Interviewer: What is the target, and where does the binder sit?

Designer: It is a GatB/YqeY domain-containing protein from Gemmatimonadota. The binder, a nanobody, lies against a mostly helical surface. Every structure and outcome here is computed, and none has been tested experimentally.

Interviewer: The target sequence is: MRSQARSGSASSMPLSGKTAAGHGRHVPPDPSLADTLQAALATSRKAQEKDRTLLLGTLLAEVKNRRIELRRDLTEDEVIDVFRKAIKIRDDAAGQYEQGRRPELAEKERAEIKIIESFLPPPPAPEEIRAVVRQVVASGATDLGRVMGQVMPQFKGRVDGRVINRIVREELEAR

The starting nanobody, numbered sequentially rather than by an antibody scheme, is: QVQLVESGGGLVQPGRSLRLSCAASGYISDIYNTAWYRQAPGKQRELVASIFSGGGTNYADSVKGRFTISRDNGKNTVYLQMNSLKPEDTAVYYCNVNAEGYWGQGTQVTVSS

Predicted complex (target, then binder):
Amino acid sequence: MRSQARSGSASSMPLSGKTAAGHGRHVPPDPSLADTLQAALATSRKAQEKDRTLLLGTLLAEVKNRRIELRRDLTEDEVIDVFRKAIKIRDDAAGQYEQGRRPELAEKERAEIKIIESFLPPPPAPEEIRAVVRQVVASGATDLGRVMGQVMPQFKGRVDGRVINRIVREELEAR
Amino acid sequence: QVQLVESGGGLVQPGRSLRLSCAASGYISDIYNTAWYRQAPGKQRELVASIFSGGGTNYADSVKGRFTISRDNGKNTVYLQMNSLKPEDTAVYYCNVNAEGYWGQGTQVTVSS
Repeated sequence: MRSQARSGSASSMPLSGKTAAGHGRHVPPDPSLADTLQAALATSRKAQEKDRTLLLGTLLAEVKNRRIELRRDLTEDEVIDVFRKAIKIRDDAAGQYEQGRRPELAEKERAEIKIIESFLPPPPAPEEIRAVVRQVVASGATDLGRVMGQVMPQFKGRVDGRVINRIVREELEAR
Repeated sequence: QVQLVESGGGLVQPGRSLRLSCAASGYISDIYNTAWYRQAPGKQRELVASIFSGGGTNYADSVKGRFTISRDNGKNTVYLQMNSLKPEDTAVYYCNVNAEGYWGQGTQVTVSS
């Protein structure tokens, strides 16, 4: 039996250097996702938003647990992966609640997904997705499976696979 | 690389109990959502019970009050306690972990009057 022994701190991401925009002025680096999460948790606690506080605290704990597992600070992409895993967990739970005819519990899971998504980069525009699909098709991939296999990794879960699938089907049909 | 092992099935008389186990081995470091499904011959696989990372549970109406899903403290084993078994509970029982496409061979439960 494996005991849960992990207790983590928020990952200290290496700062991505950002070019100062103004001449002769220092522009602070953008906060990391982990810093943004920690600030949002503090805000929700001060505002006494119990459900939000619990969710954000759970996410921060998962980031800290991941740092302990890796024995190094997480990259920004690895923090994003923690958030995407949290979305997957909740999406699966929502589906199972629907199978069990508990739509109200499924909706609670989906509400949490929306909160988690609010921390992630915005999804790419449909035309950005279409351009990638056209490039993959032009390179020789002509069946749905091969096109999806080359397109999906380029978006790394920033886009629902059903959206990508629809665009791929549309582009393959226009041939 | 991921192996799920269901165990605890058997042949029992109606009204008796069985306890099923689902153990994950290999490279799954965290078990956070587990569902038990069952499939009788010629029928569709159906959801029986779920346990989620937050501790919430979900049950099919046909098993509510009779079956209990639980998880050990280490999160690497999930149990299905099946009480008051009925002939209609006869099926192969499968577990599914973390919404992965991995399914074990299942464990047969036969309730014979």

Imagine a variant that differs only by I31D/N58I. How would its affinity compare?

Designer: Higher, by prediction, so both substitutions carry forward. In CDR2, Asn58 hydrogen-bonds to the target's Gln96 backbone and touches Tyr97, whereas Ile58 offers both a nonpolar surface. In CDR1, Ile31 has no lasting contact, while Asp31 meets target Glu62 despite their like charges. The binder also shifts, losing its Asp30 salt bridge to target Lys85, and neither substitution can take sole credit.

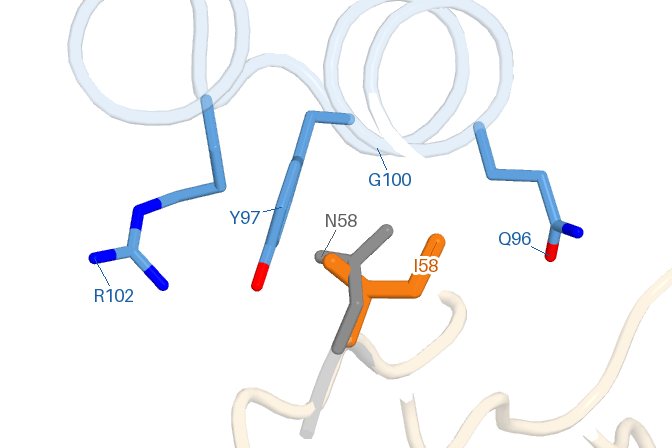
N58I beside target Gln96 and Tyr97, with the old side chain gray, the new one orange and target residues blue. These views use one predicted model apiece and draw its polar contacts as dashes; the text goes by what most predictions agree on, which may be fewer bonds.

Interviewer: Does A99F push affinity up or down?

Designer: Up, in the model, and it joins the parent sequence. Ala99 in CDR3 makes a backbone hydrogen bond to target Lys88; Phe99 instead rests against target Asp92 and Gln96, probably covering more of the helix. Binder Ser29 also gains a hydrogen bond to target Glu62.

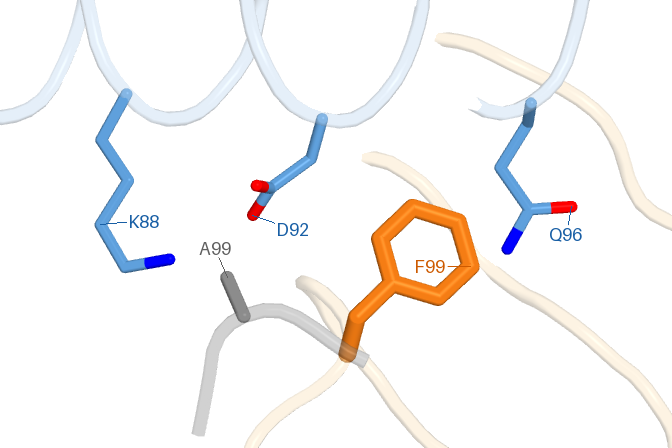
A99F with target Lys88, Asp92 and Gln96.

Interviewer: Would swapping the parent sequence for the F99A/G101Q variant improve our hit?

Designer: No, it is a predicted setback. The binder shifts, and Ala99 touches target Ile89 instead of Asp92 and Gln96. CDR3 position 101 makes no stable contact as either residue, so losing the ring is the likelier cause.

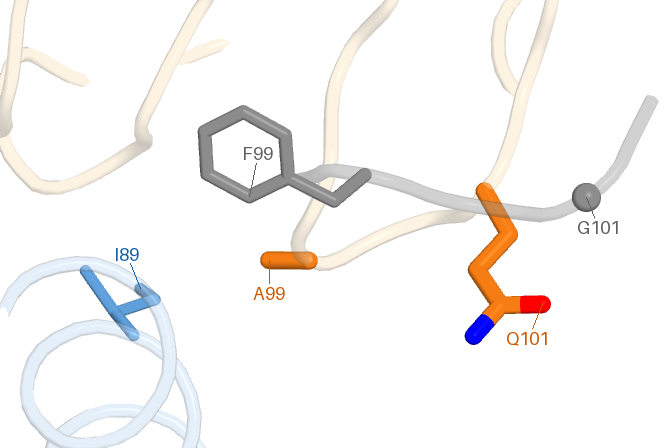
F99A/G101Q near target Ile89, with the old binder laid onto the new pose.

Interviewer: Would S53Y/G101Q strengthen the grip?

Designer: No, the modelled grip is far weaker. Ser53 in CDR2 only grazes target Ile89 and Arg90, while Tyr53 presses on both and hydrogen-bonds to the arginine. But the binder shifts, and its Ser29 and Asp31 lose contacts with target Glu62 and Thr58, which may outweigh that gain. Binder Gln101 again finds no partner.

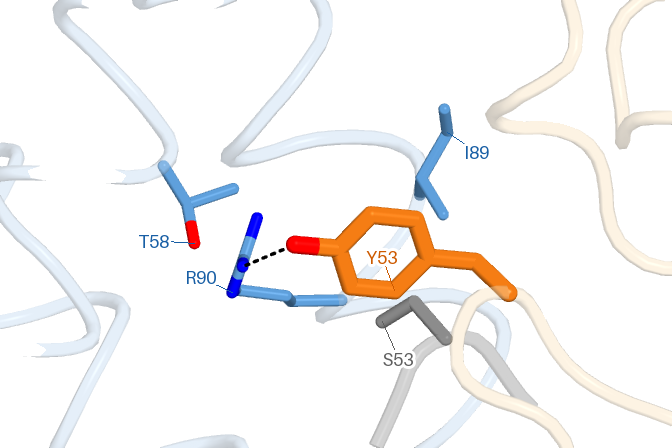
S53Y with target Thr58, Ile89 and Arg90.

Interviewer: How would a variant differing only by Y27H/S29Q compare?

Designer: Its predicted affinity is lower. In CDR1, His27 brushes target Asn65, where Tyr27 has no lasting contact. Gln29 lies against target Glu62 and Asn65, trading serine's hydrogen bond to the glutamate for one to the asparagine. Giving up a charged partner may be costly, though the two substitutions are not separated.

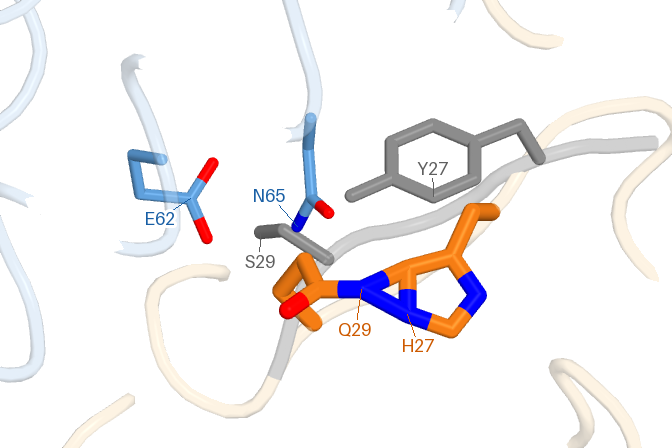
Y27H/S29Q with target Glu62 and Asn65.

Interviewer: Which way does S53Y alone move affinity?

Designer: Down, the model says. Binder Tyr53 again covers target Ile89 and Arg90, now hydrogen-bonding to Glu109. Meanwhile binder Asp31 loses its salt bridge to Arg90 and its contact with target Thr58, and binder Ser29 loses its hydrogen bond. Both tyrosine variants suggest that bulk here unsettles CDR1.

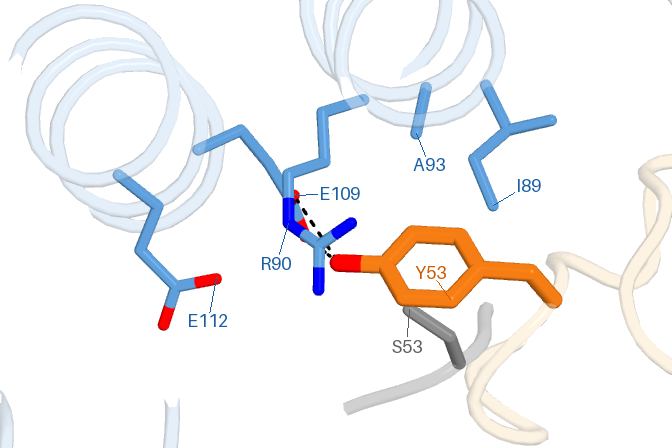
S53Y with target Ile89, Arg90 and Glu109.

Interviewer: Would F99L improve on the parent sequence?

Designer: No, it is predicted to be a lateral change, so Phe99 stays. Leucine keeps the contact with target Asp92 and exchanges Gln96 for Lys88 and Ile89, while binder Glu100 gains a salt bridge to target Lys85. A sizeable nonpolar side chain seems sufficient, with or without a ring.

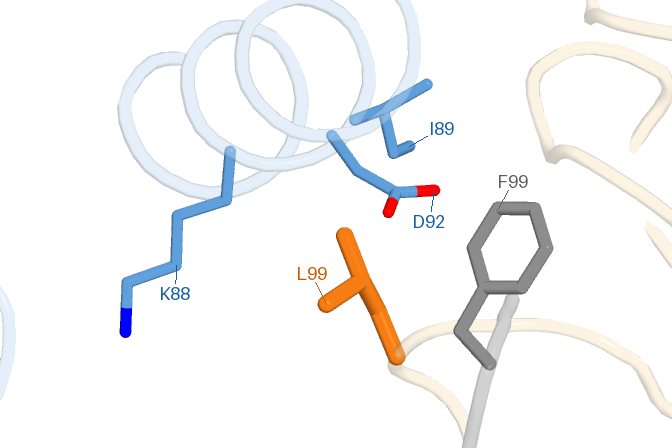
F99L with target Lys88, Ile89 and Asp92, the old binder laid onto the new pose.

Interviewer: Would N33F/F99A tighten the binder's hold?

Designer: No, the expected hold is much weaker. In the parent sequence, Asn33 in CDR1 hydrogen-bonds to the target's Ile89 backbone, which a phenylalanine side chain cannot do, and alanine removes the bulk at binder position 99. The variant has no reliable placement, so these explanations rest on the old contacts alone.

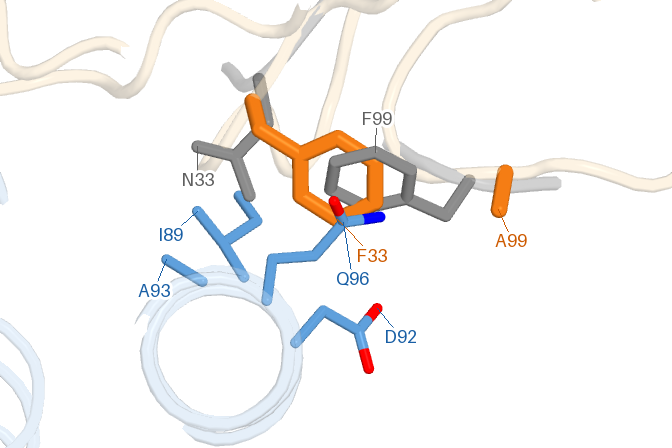
N33F/F99A laid onto the earlier design's pose, with target Ile89, Asp92, Ala93 and Gln96.

Interviewer: Suppose the only difference is D31G. How does affinity compare?

Designer: It is computed to be lower. Binder Asp31 sits against target Thr58 and Glu62 and pairs its charge with Arg90. Glycine only skims target Glu62 and Ile89. Losing the packing and salt bridge plausibly explains the drop, and glycine may also loosen the loop.

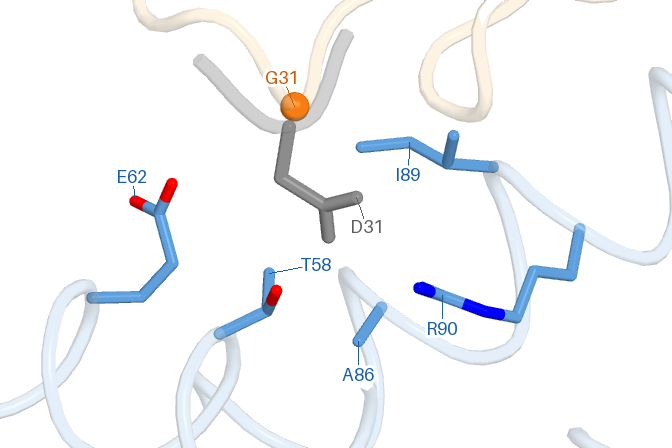
D31G with target Thr58, Glu62, Ile89 and Arg90.

Interviewer: What is your view of G56T, up or down?

Designer: Sharply down, by prediction. Gly56 in CDR2 lightly touches target Tyr97, and with threonine the binder's placement becomes uncertain. There may be no room for a branched side chain, or the loop may need glycine's backbone freedom; the contacts cannot settle it.

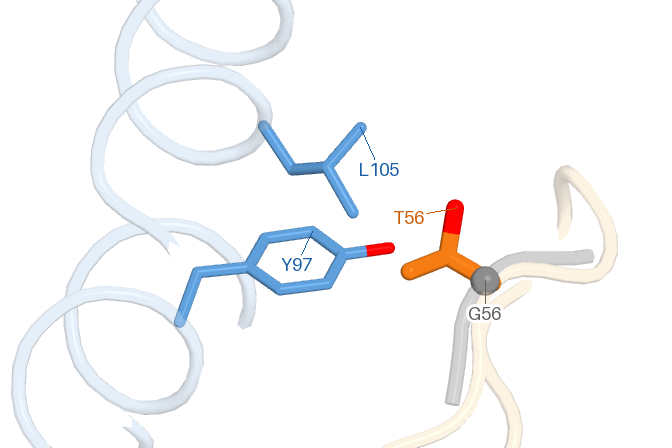
G56T laid onto the earlier design's pose, with target Tyr97 and Leu105.

Interviewer: Would switching to Y27F/F99L improve our hit?

Designer: Yes, it is a predicted improvement and becomes the parent sequence. Without the hydroxyl, binder residue 27 just reaches target Glu69. Its neighbour Ile28 gains packing against target Ile68 and a backbone hydrogen bond to Glu69. Binder Leu99 keeps target Asp92 but not Gln96. Since F99L alone is neutral, Y27F probably makes the difference, at least alongside leucine, perhaps by reseating CDR1.

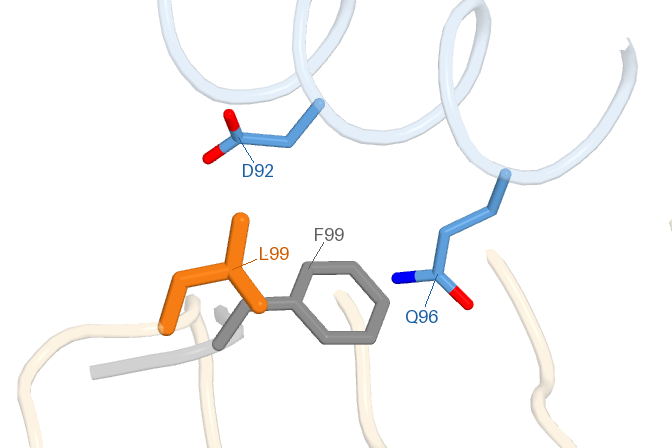
F99L with target Asp92 and Gln96.

Interviewer: Would F27Y/D31Y strengthen binding?

Designer: No, modelled binding stays roughly where it is, and the parent sequence stands. Binder Tyr31 gives up the salt bridge but spreads across target Thr58, Glu62, Val82, Lys85, Ala86 and Ile89, hydrogen-bonding to the Val82 and Ala86 backbones. The binder shifts, its Tyr27 disengages, and its Ile28 leaves target Asn65, Ile68 and Glu69. Gains and losses may cancel.

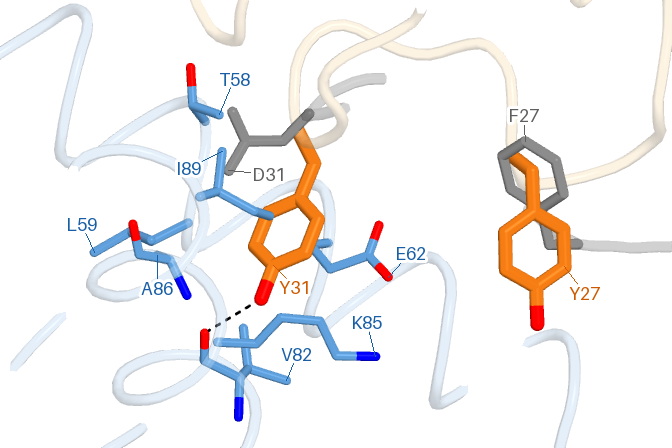
F27Y/D31Y with target Thr58, Glu62, Val82, Lys85, Ala86 and Ile89.

Interviewer: Picture the parent sequence with just S29K. Where does its affinity fall?

Designer: Far lower, in the prediction. Lysine might seem a natural partner for target Glu62, but it makes no stable contact, and serine's hydrogen bond disappears. Binder Ile28 and Asp30 also lose their backbone hydrogen bonds to the target. As with glutamine, a long side chain seems a poor replacement for the short hydroxyl.

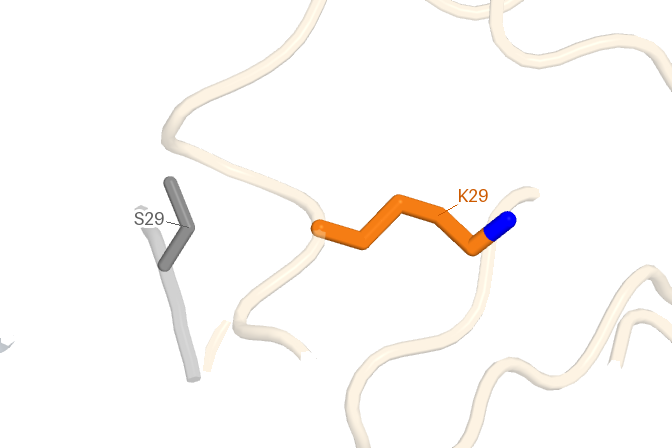
S29K, with the old binder laid onto the new pose and no target residue close enough to draw.

Interviewer: Does T57W raise affinity or lower it?

Designer: Neither, it seems from the model, so threonine stays. Either residue at this CDR2 position hydrogen-bonds through its backbone to target Arg102. Tryptophan also leans on that arginine, with no evident benefit.

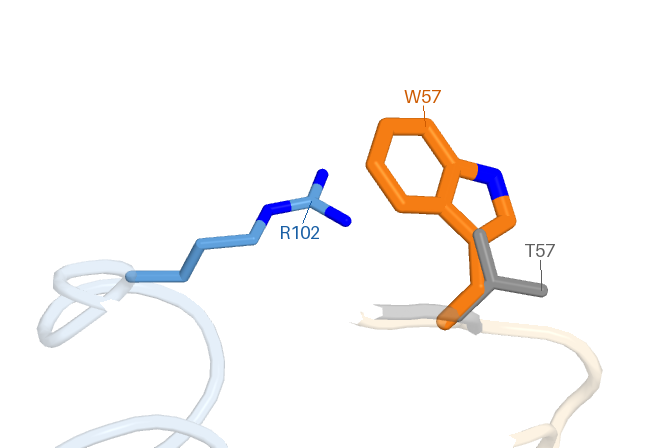
T57W with target Arg102.

Interviewer: Would the E100P variant be a better hit?

Designer: No, it is a sideways move in predicted affinity and is not kept. Neither residue at this CDR3 position holds on to the target. Binder Asn98 trades packing on target Ile89 for a hydrogen bond to Asp92, and binder Asp31 loses a backbone hydrogen bond, apparently with little net effect.

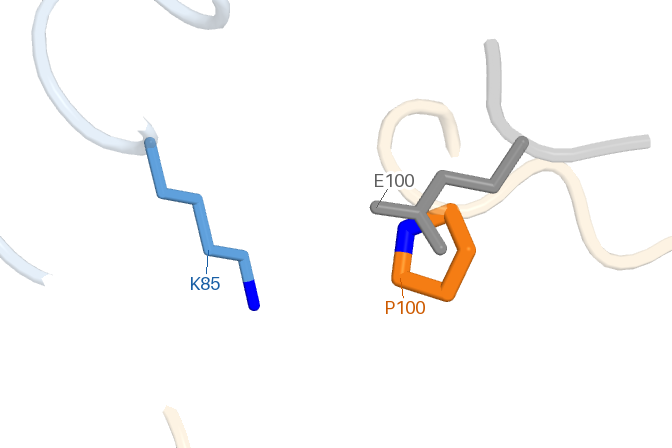
E100P with target Lys85.

Interviewer: Would D31I/I58N give a firmer grip?

Designer: No, the predicted grip is far weaker. Restoring these starting residues gives a different pose in which neither steadily engages the target. Binder position 31 loses target Thr58, Glu62 and Arg90, and binder position 58 loses target Gln96 and Tyr97. This supports the pair's importance without ranking them.

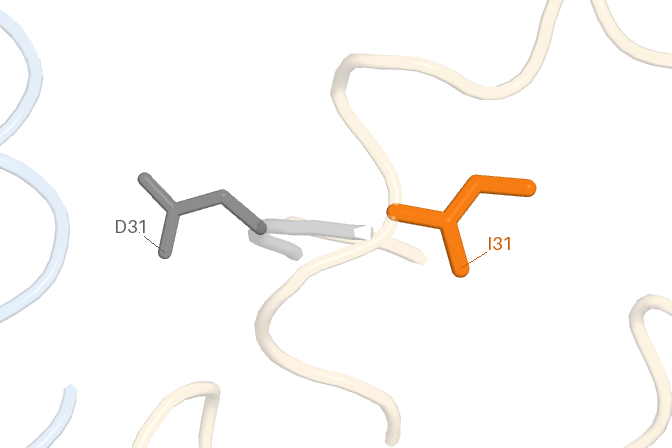
D31I, with the old binder laid onto the new pose and no target residue near enough to show.

Interviewer: Which design comes out best overall?

Designer: The one carrying Y27F/I31D/N58I/A99L. It is predicted to bind far better than the start, with a confidently modelled interface. Its sequence is: QVQLVESGGGLVQPGRSLRLSCAASGFISDDYNTAWYRQAPGKQRELVASIFSGGGTIYADSVKGRFTISRDNGKNTVYLQMNSLKPEDTAVYYCNVNLEGYWGQGTQVTVSS

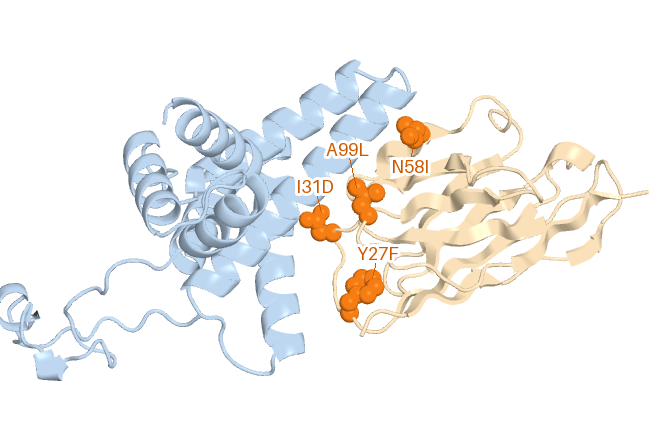
The final complex, with the target pale blue, the binder pale orange and side chains that differ from the start as orange spheres.

Interviewer: What does this target want from a binder?

Designer: The predictions favor a closely seated CDR1. That means phenylalanine at 27, nonpolar Ile28 against target Ile68, the short hydroxyl of Ser29 at target Glu62, and Asn33 bonded to the target's Ile89 backbone. Binder position 31 seems to need a side chain that engages target Thr58 and Glu62. Aspartate does so while pairing with target Arg90, and tyrosine may be an alternative.

Around target Gln96 and Tyr97, they favor the binder's hydrophobic Phe52 and Ile58, with Ser50 supplying a hydrogen bond, though positions 50 and 52, like 28, are never varied. Binder position 99 does best with leucine or phenylalanine against target Asp92.

In the binder, they disfavor long side chains at 29, glycine at 31, tyrosine at 53, threonine at 56 and alanine at 99. Above all, extra local contacts bring no predicted gain when they cost CDR1 its existing hold.